A minibinder against a TerB family protein from Maribacter

The starting design is a 66-residue minibinder with three helices, modelled with its third helix lying along the target, a TerB family tellurite resistance protein from Maribacter.

Target sequence: MKLDWVESCLFLMIASAEATDHYLDALEIDAIIEKTNSLVLNYGKKEKLTTSETIQKKFNKMINWYNTIGDEAPQGKMDTKIANEVQKAINYLKNQPFFNRNFAQSLIADLVDIAEADGEVIETEKKSINEIARLWGVEEIF

Starting design: MTREERRERHREALREFERRFFAADEEEQERLIEEFFEEFADDPDERIRRTATTIAWLAAFLILNQ

In silico complex, binder last:
Amino acid sequence: MKLDWVESCLFLMIASAEATDHYLDALEIDAIIEKTNSLVLNYGKKEKLTTSETIQKKFNKMINWYNTIGDEAPQGKMDTKIANEVQKAINYLKNQPFFNRNFAQSLIADLVDIAEADGEVIETEKKSINEIARLWGVEEIF
Amino acid sequence: MTREERRERHREALREFERRFFAADEEEQERLIEEFFEEFADDPDERIRRTATTIAWLAAFLILNQ
Repeated sequence: MKLDWVESCLFLMIASAEATDHYLDALEIDAIIEKTNSLVLNYGKKEKLTTSETIQKKFNKMINWYNTIGDEAPQGKMDTKIANEVQKAINYLKNQPFFNRNFAQSLIADLVDIAEADGEVIETEKKSINEIARLWGVEEIF
Repeated sequence: MTREERRERHREALREFERRFFAADEEEQERLIEEFFEEFADDPDERIRRTATTIAWLAAFLILNQ
């Protein structure tokens, strides 16, 4: 599936949220939507007309796609497919004309906030968020 | 076994997986991902299944970027 940059941000935030052992509740969903809205307001040109309702629709599309990838992957191959889609989103965002250190730092901070929302962050997620920061050339938080 | 007891066993398995994963070379890392996923991918608890899927792709993502 081909994502726009707002959908790519949402996908990364959903992936970060799914690493916790708690269900993604309404408060966490609202936080993801609000964080995405802030990115749109700060970095979007055409997208600044995007409503919260439109971001909610994109969130629903991305959560459904995340679940679809998980359900369709063969046993023992599922991890590779989602990881490749995460890598695609990371690369796609880096190539956007508005991409800079401030955008990257803001999105990394958002991923950290999401990961920490319900408690301790597992080492695998800490290392993964640090790797995204390294790929974007910004300071690792963990 | 209660739900809480099953989830605690899963967390213990996760801690052991992470210990082994970060000490291993790439070939062993790939084997460990498959072992962990196979143990929990069909668990009757939906939360355990989702977490196992997520941990597997996070670890695969790390391997892709080594």

On that helix, binder Trp57 and Phe61 meet a largely hydrophobic patch that includes target Ile82, Ala83, Val86, Ile90 and Ile132. The first helix lies against target Ile122 to Thr124, and the second reaches target Gln75. Both chains have a Glu18. All structures and outcomes here are computed rather than measured, so a gain or loss in binding reflects how a model judges the interface.

Step 1. What does A60Y/N65H do to the starting design?
Prediction: Binding is essentially unchanged. Binder Tyr60 lies against target Met78, Thr80 and Ala83, where alanine made only glancing contact. Binder His65 keeps the asparagine's hydrogen bond to target Gln87 and also reaches Leu135. However, binder Thr54 and Trp57 lose hydrogen bonds, which may offset the added contact. The starting design remains the best design so far.

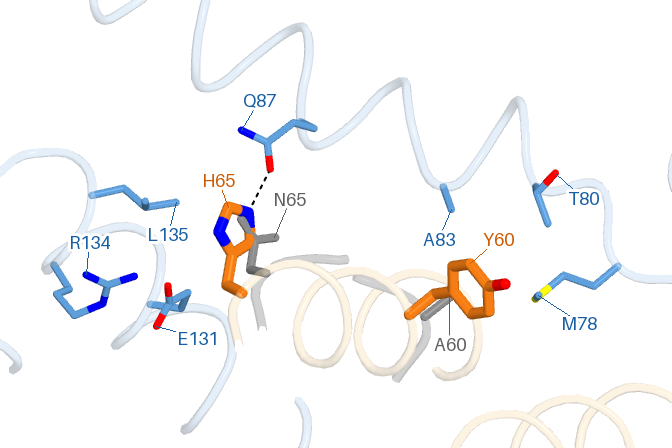
A60Y/N65H near target Met78, Ala83 and Gln87, with old side chains in gray, new ones in orange and target residues in blue. Only one of the repeated predictions is pictured each time, with dashes for its possible hydrogen bonds; a bond that most other predictions lack is treated as absent in the text.

Step 2. How does F37Y/A41E, in the second helix and the loop after it, affect binding?
Prediction: There is no appreciable gain or loss, and the pair is not kept. The ring at binder position 37 moves from target Gln75 to Met78, while Glu41 only grazes target Gly76, as alanine grazed Gln75. These mutations seem to exchange one peripheral contact for another.

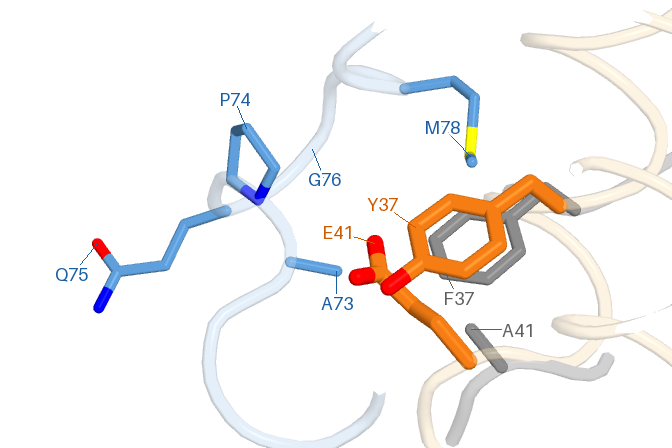
F37Y/A41E beside target Gln75, Gly76 and Met78.

Step 3. What follows from A56V/F61L in the third helix?
Prediction: A loss, so the starting design stays. Binder Phe61 spans two target helices, touching Val86 and Ile90 on one and Ser128, Glu131 and Ile132 on the other. Leucine reaches only the first, and binder Val56 adds just a faint touch on target Met78. The shorter reach at position 61 is the likely cause.

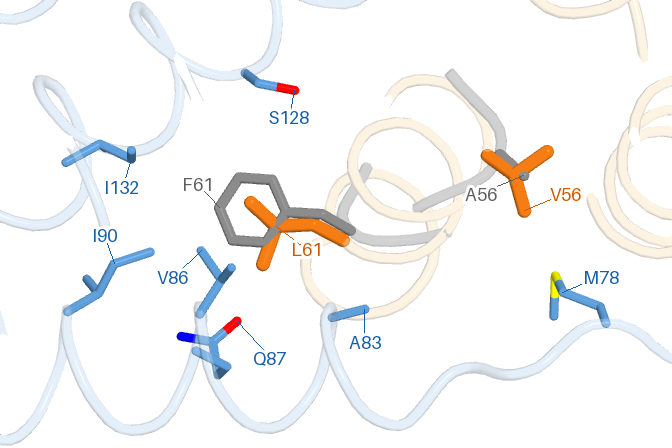
A56V/F61L with target Met78, Val86, Ile90, Ser128 and Ile132.

Step 4. How does the design respond to T54Y/A59H?
Prediction: The loss is large, and both mutations are dropped. Binder Thr54 sits against target Glu18 and Ala19, hydrogen bonding to the Glu18 backbone and to Tyr66, while binder Ala59 skims target Thr124. The variant cannot be placed reliably on the target, so its contacts are unknown. Crowding by either new ring is plausible.

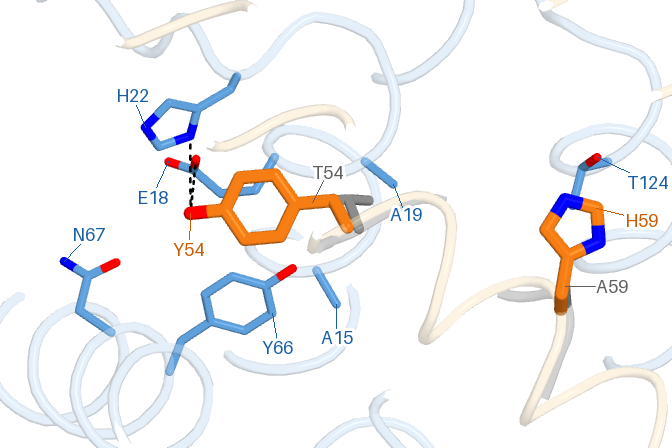
T54Y/A59H with target Glu18, Ala19, Tyr66 and Thr124.

Step 5. What is the effect of E18L/I33T?
Prediction: A large loss follows, and the pair is discarded. Binder Glu18 hydrogen bonds to target Thr124 and the backbone of Glu123 and Thr124, at the start of a helix, where exposed amides suit a carboxylate. Leucine touches Thr124 but cannot make these bonds, and binder Arg11 and Leu14 also lose their hold. The glutamate probably anchors the first helix, although position 33, with no steady target contact before or after, could matter through the binder's fold.

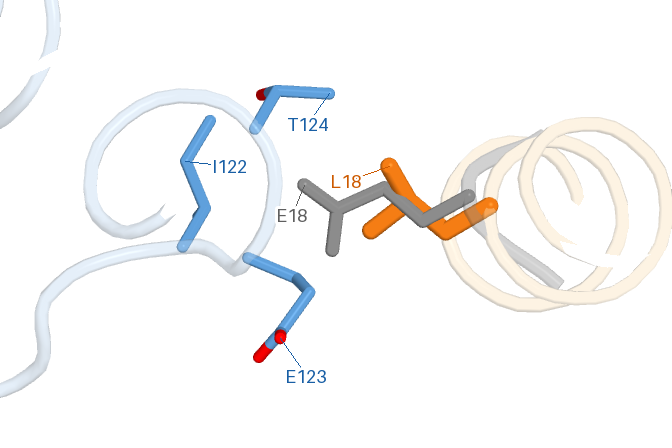
E18L beside target Ile122, Glu123 and Thr124.

Step 6. Where does A59I/F61R leave the design?
Prediction: It suffers a large loss, so the starting design stands. No dependable arrangement of the complex emerges. Arginine at binder position 61 would bring a charge among target Val86, Ile90 and Ile132, where the phenyl ring sat, and burying charge is costly. Binder Ile59 might also crowd target Thr124, and the two effects cannot be separated.

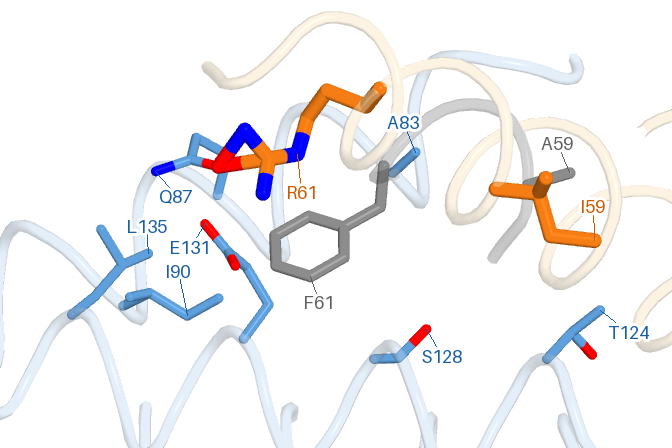
A59I/F61R with target Ile90, Thr124, Ser128 and Glu131.

Step 7. What happens with T54A/L64M?
Prediction: A gain, making this the best design so far, and both mutations carry forward. Binder Ala54 stays against target Glu18 and Ala19 while giving up the threonine's hydrogen bonds. Binder Met64 extends the leucine's contact with target Ala83 to Asn84 and Gln87. The longer, flexible side chain may follow this helix surface better, but neither mutation is tested alone.

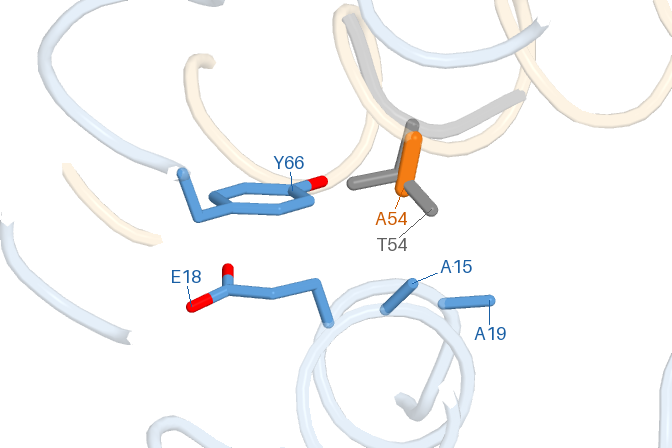
T54A near target Ala15, Glu18, Ala19 and Tyr66.

Step 8. What does T53R/W57N do on this new background?
Prediction: The pair brings a gain and joins the best design so far. Where threonine hardly reached the target, binder Arg53 forms a salt bridge with target Asp71, hydrogen bonds to Asn67 and lies along Gly70 and Ile82. Binder Asn57 gives up the tryptophan's contacts with target Ala15 and Val86 but hydrogen bonds to the backbone of Ile82 and Ala83. Well-placed polar contacts may outweigh the lost bulk, even though binder Arg50 no longer bonds to target Asn67.

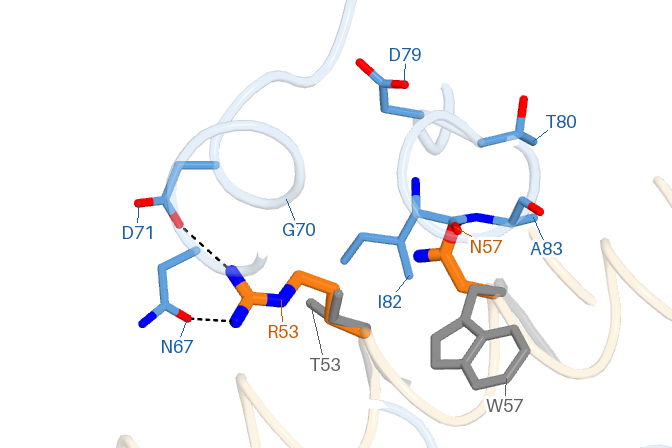
T53R/W57N with target Asn67, Asp71, Ile82 and Ala83.

Step 9. Does R11K/F37Y alter binding?
Prediction: Binding holds level, and the pair is not adopted. Binder Lys11 loses the arginine's salt bridge to target Asp21, but binder Arg7 takes up that partner, perhaps compensating. Binder Tyr37 retains the phenylalanine's contact with target Met78 and adds Lys77.

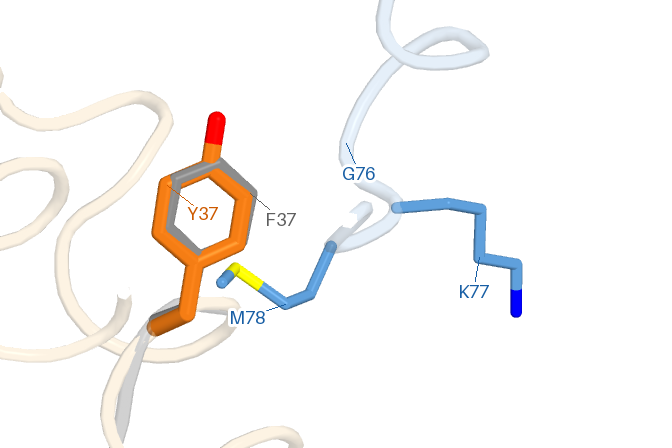
F37Y beside target Gly76, Lys77 and Met78.

Step 10. How does R7H/F61Y compare with the best design so far?
Prediction: The two are about equal, so nothing carries forward. Binder position 7 makes no steady target contact with either residue. Binder Tyr61 loses target Leu135 but still spans from Val86 and Ile90 to Ser128 and Ile132. Alongside step 3, this suggests that the site suits the reach of an aromatic ring.

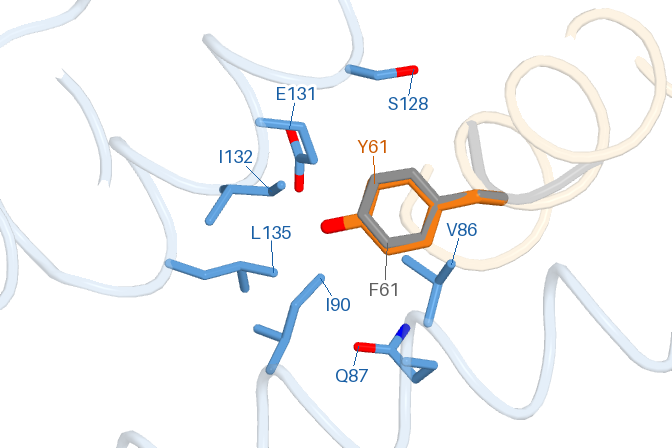
F61Y among target Val86, Ile90, Ser128, Ile132 and Leu135.

Step 11. What comes of E18R/L58Q?
Prediction: The result is a loss, and the pair is set aside. Binder Arg18 only brushes target Ile122 and Glu123, forfeiting the glutamate's hydrogen bonds. Binder Gln58, replacing a leucine against target Glu125 and Ser128, bonds to Thr124 and the Glu125 backbone. As in step 5, losing the carboxylate is a likely cause, though a polar residue at position 58 may also cost something.

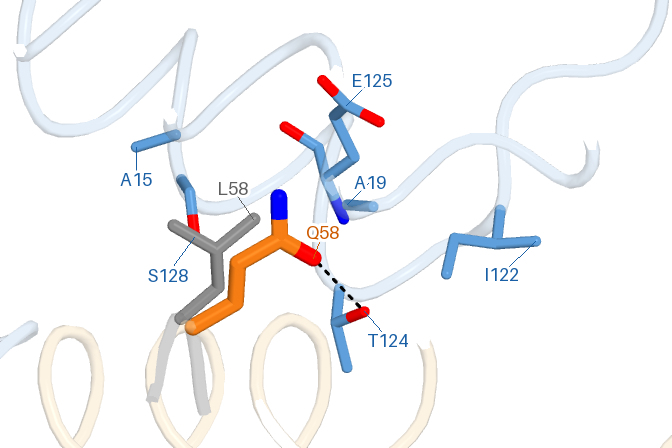
L58Q near target Thr124, Glu125 and Ser128.

Step 12. How does R11K/E34Y fare?
Prediction: It makes little difference and is not retained. Binder Glu34 scarcely met target Met78, whereas tyrosine rests along the loop from Gly76 to Met78 and hydrogen bonds to the Gly76 backbone. Binder Lys11 again gives up the salt bridge to target Asp21. The effects may cancel, or both may be small.

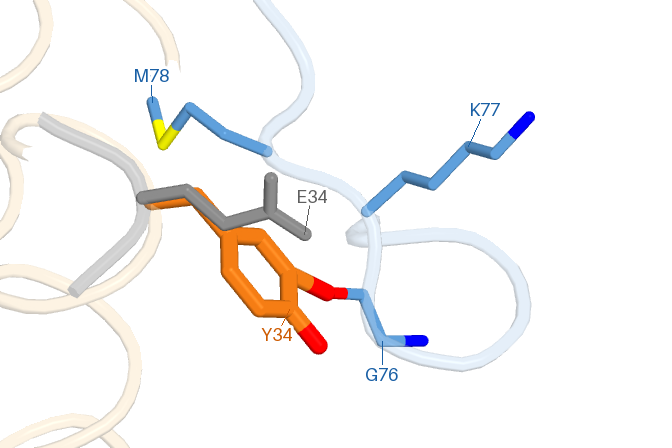
E34Y beside target Gly76, Lys77 and Met78.

Step 13. What does A54T/M64F change?
Prediction: Neither gain nor loss emerges, so Ala54 and Met64 stay. The restored binder Thr54 hydrogen bonds to target Tyr66, and binder Phe64 touches target Thr80 and Ala83 instead of Ala83 and Asn84. Binder Arg53 loses its bonds to target Asn67 and Asp71, while binder Arg47 gains a salt bridge to target Glu18. Alanine therefore does not appear essential at position 54.

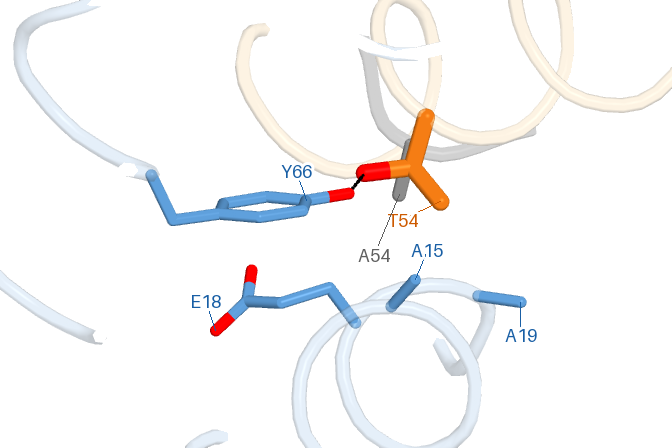
A54T with target Ala15, Glu18, Ala19 and Tyr66.

Step 14. What is the outcome of F37R/R53N?
Prediction: Binding stays much the same, and the best design so far is unchanged. Binder Asn53 has none of the arginine's contacts, and binder Asn57 loses its bonds to the target backbone. Meanwhile, binder Arg37 trades contact with target Met78 for a hydrogen bond to the Asp79 backbone, and binder Glu30 and Glu34 settle against Met78. Closer engagement by the second helix may make up for what the third gives away.

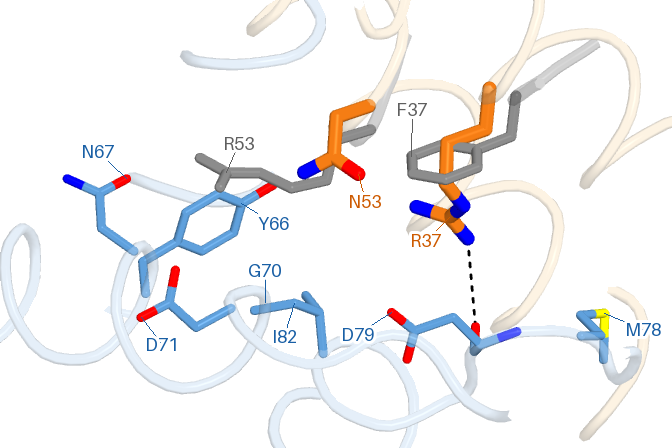
F37R/R53N with target Asn67, Asp71, Met78 and Asp79.

Step 15. What happens when R47K/R50K exchanges arginines for lysines?
Prediction: The exchange is roughly neutral, and the arginines remain. Binder Lys50 loses the salt bridge to target Glu18. Binder Lys47 keeps contact with target Tyr23, adds Asp21 and His22, and hydrogen bonds to the backbone of Thr20 and His22. With the charge conserved, one set of polar contacts may substitute for another.

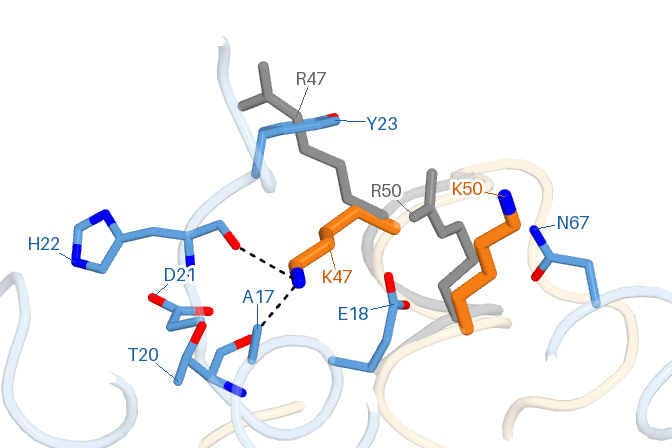
R47K/R50K near target Glu18, Thr20, His22 and Tyr23.

Step 16. How does T51Q/A54G affect the interface?
Prediction: No clear change in binding results, and neither mutation is kept. Binder Gln51 reaches further than threonine, lying along target Ala19 to Asp21 and bonding to the Ala19 backbone. Binder Gly54, lacking the alanine's methyl group, only skims target Glu18 and Ala19, and binder Asn57 loses its bond to target Ile82. The added and lost contacts may balance.

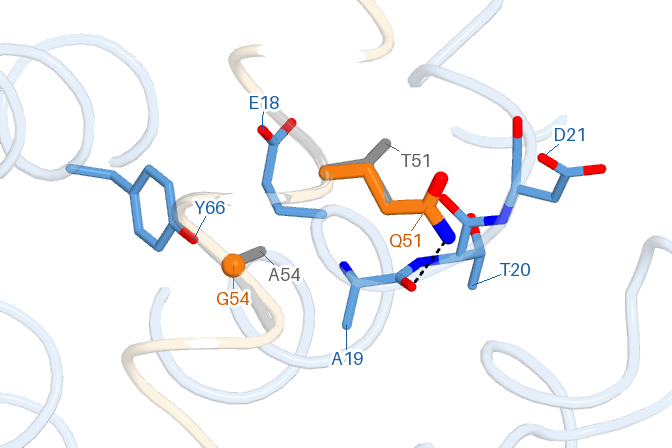
T51Q/A54G with target Glu18, Ala19, Thr20 and Asp21.

Step 17. Does R11I/R50K shift binding?
Prediction: It stays about level, and the pair is not taken forward. Binder Ile11 and Lys50 lose the arginines' salt bridges to target Asp21 and Glu18, respectively. Binder Arg7 pairs with target Asp21, as in step 9. Neither original salt bridge seems indispensable.

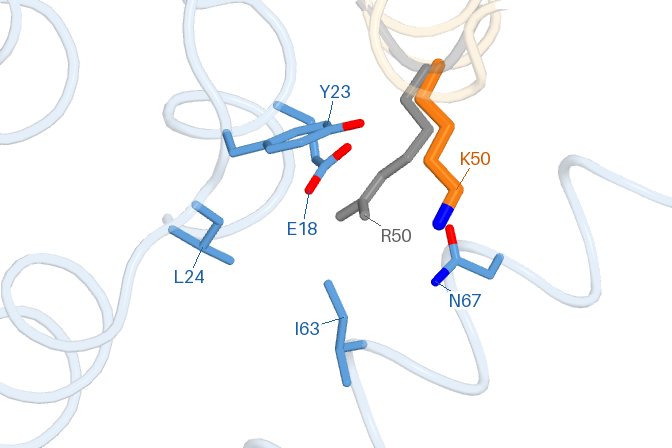
R50K near target Glu18, Tyr23 and Asn67.

The best design overall comes from step 8. It carries T53R/T54A/W57N/L64M and shows a large predicted gain over the start, with a confidently modelled interface.

Final design: MTREERRERHREALREFERRFFAADEEEQERLIEEFFEEFADDPDERIRRTARAIANLAAFLIMNQ

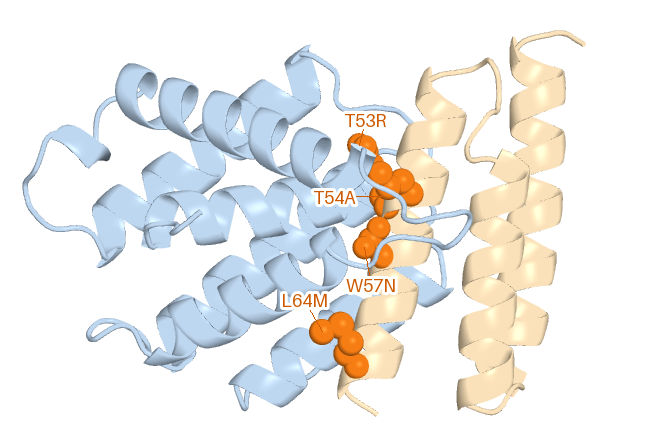
The whole final complex, with the target in pale blue, the binder in pale orange and the side chains of T53R/T54A/W57N/L64M as orange spheres.

What does this target want from a binder?

The predictions favor an aromatic ring at binder position 61, phenylalanine or tyrosine, bridging the target helices that carry Val86 and Ile132. They also favor glutamate at binder position 18, bonding to the backbone of target Glu123 and Thr124. Binder Leu14, Phe22, Ile55, Leu58 and Leu62 supply hydrophobic contact around these apparent anchors. Because mutations come in pairs, each position's role is an inference.

Along the third helix, the favored combination has Arg53 facing target Asp71, Asn57 bonding to the backbone of target Ile82 and Ala83, a small residue at 54, and methionine at 64 against target Ala83. Arg53 and Met64 can be replaced without predicted loss in the pairs tried, as can the binder's arginines at 11, 47 and 50. Extra contact with the target loop around Met78 brings no clear predicted gain.

The predictions argue against replacing binder Glu18 with a hydrophobic or positive residue, putting leucine or arginine at 61, and enlarging 54 and 59 together. Both variants that enlarge Ala59 show large predicted losses, so keeping it small is the cautious choice.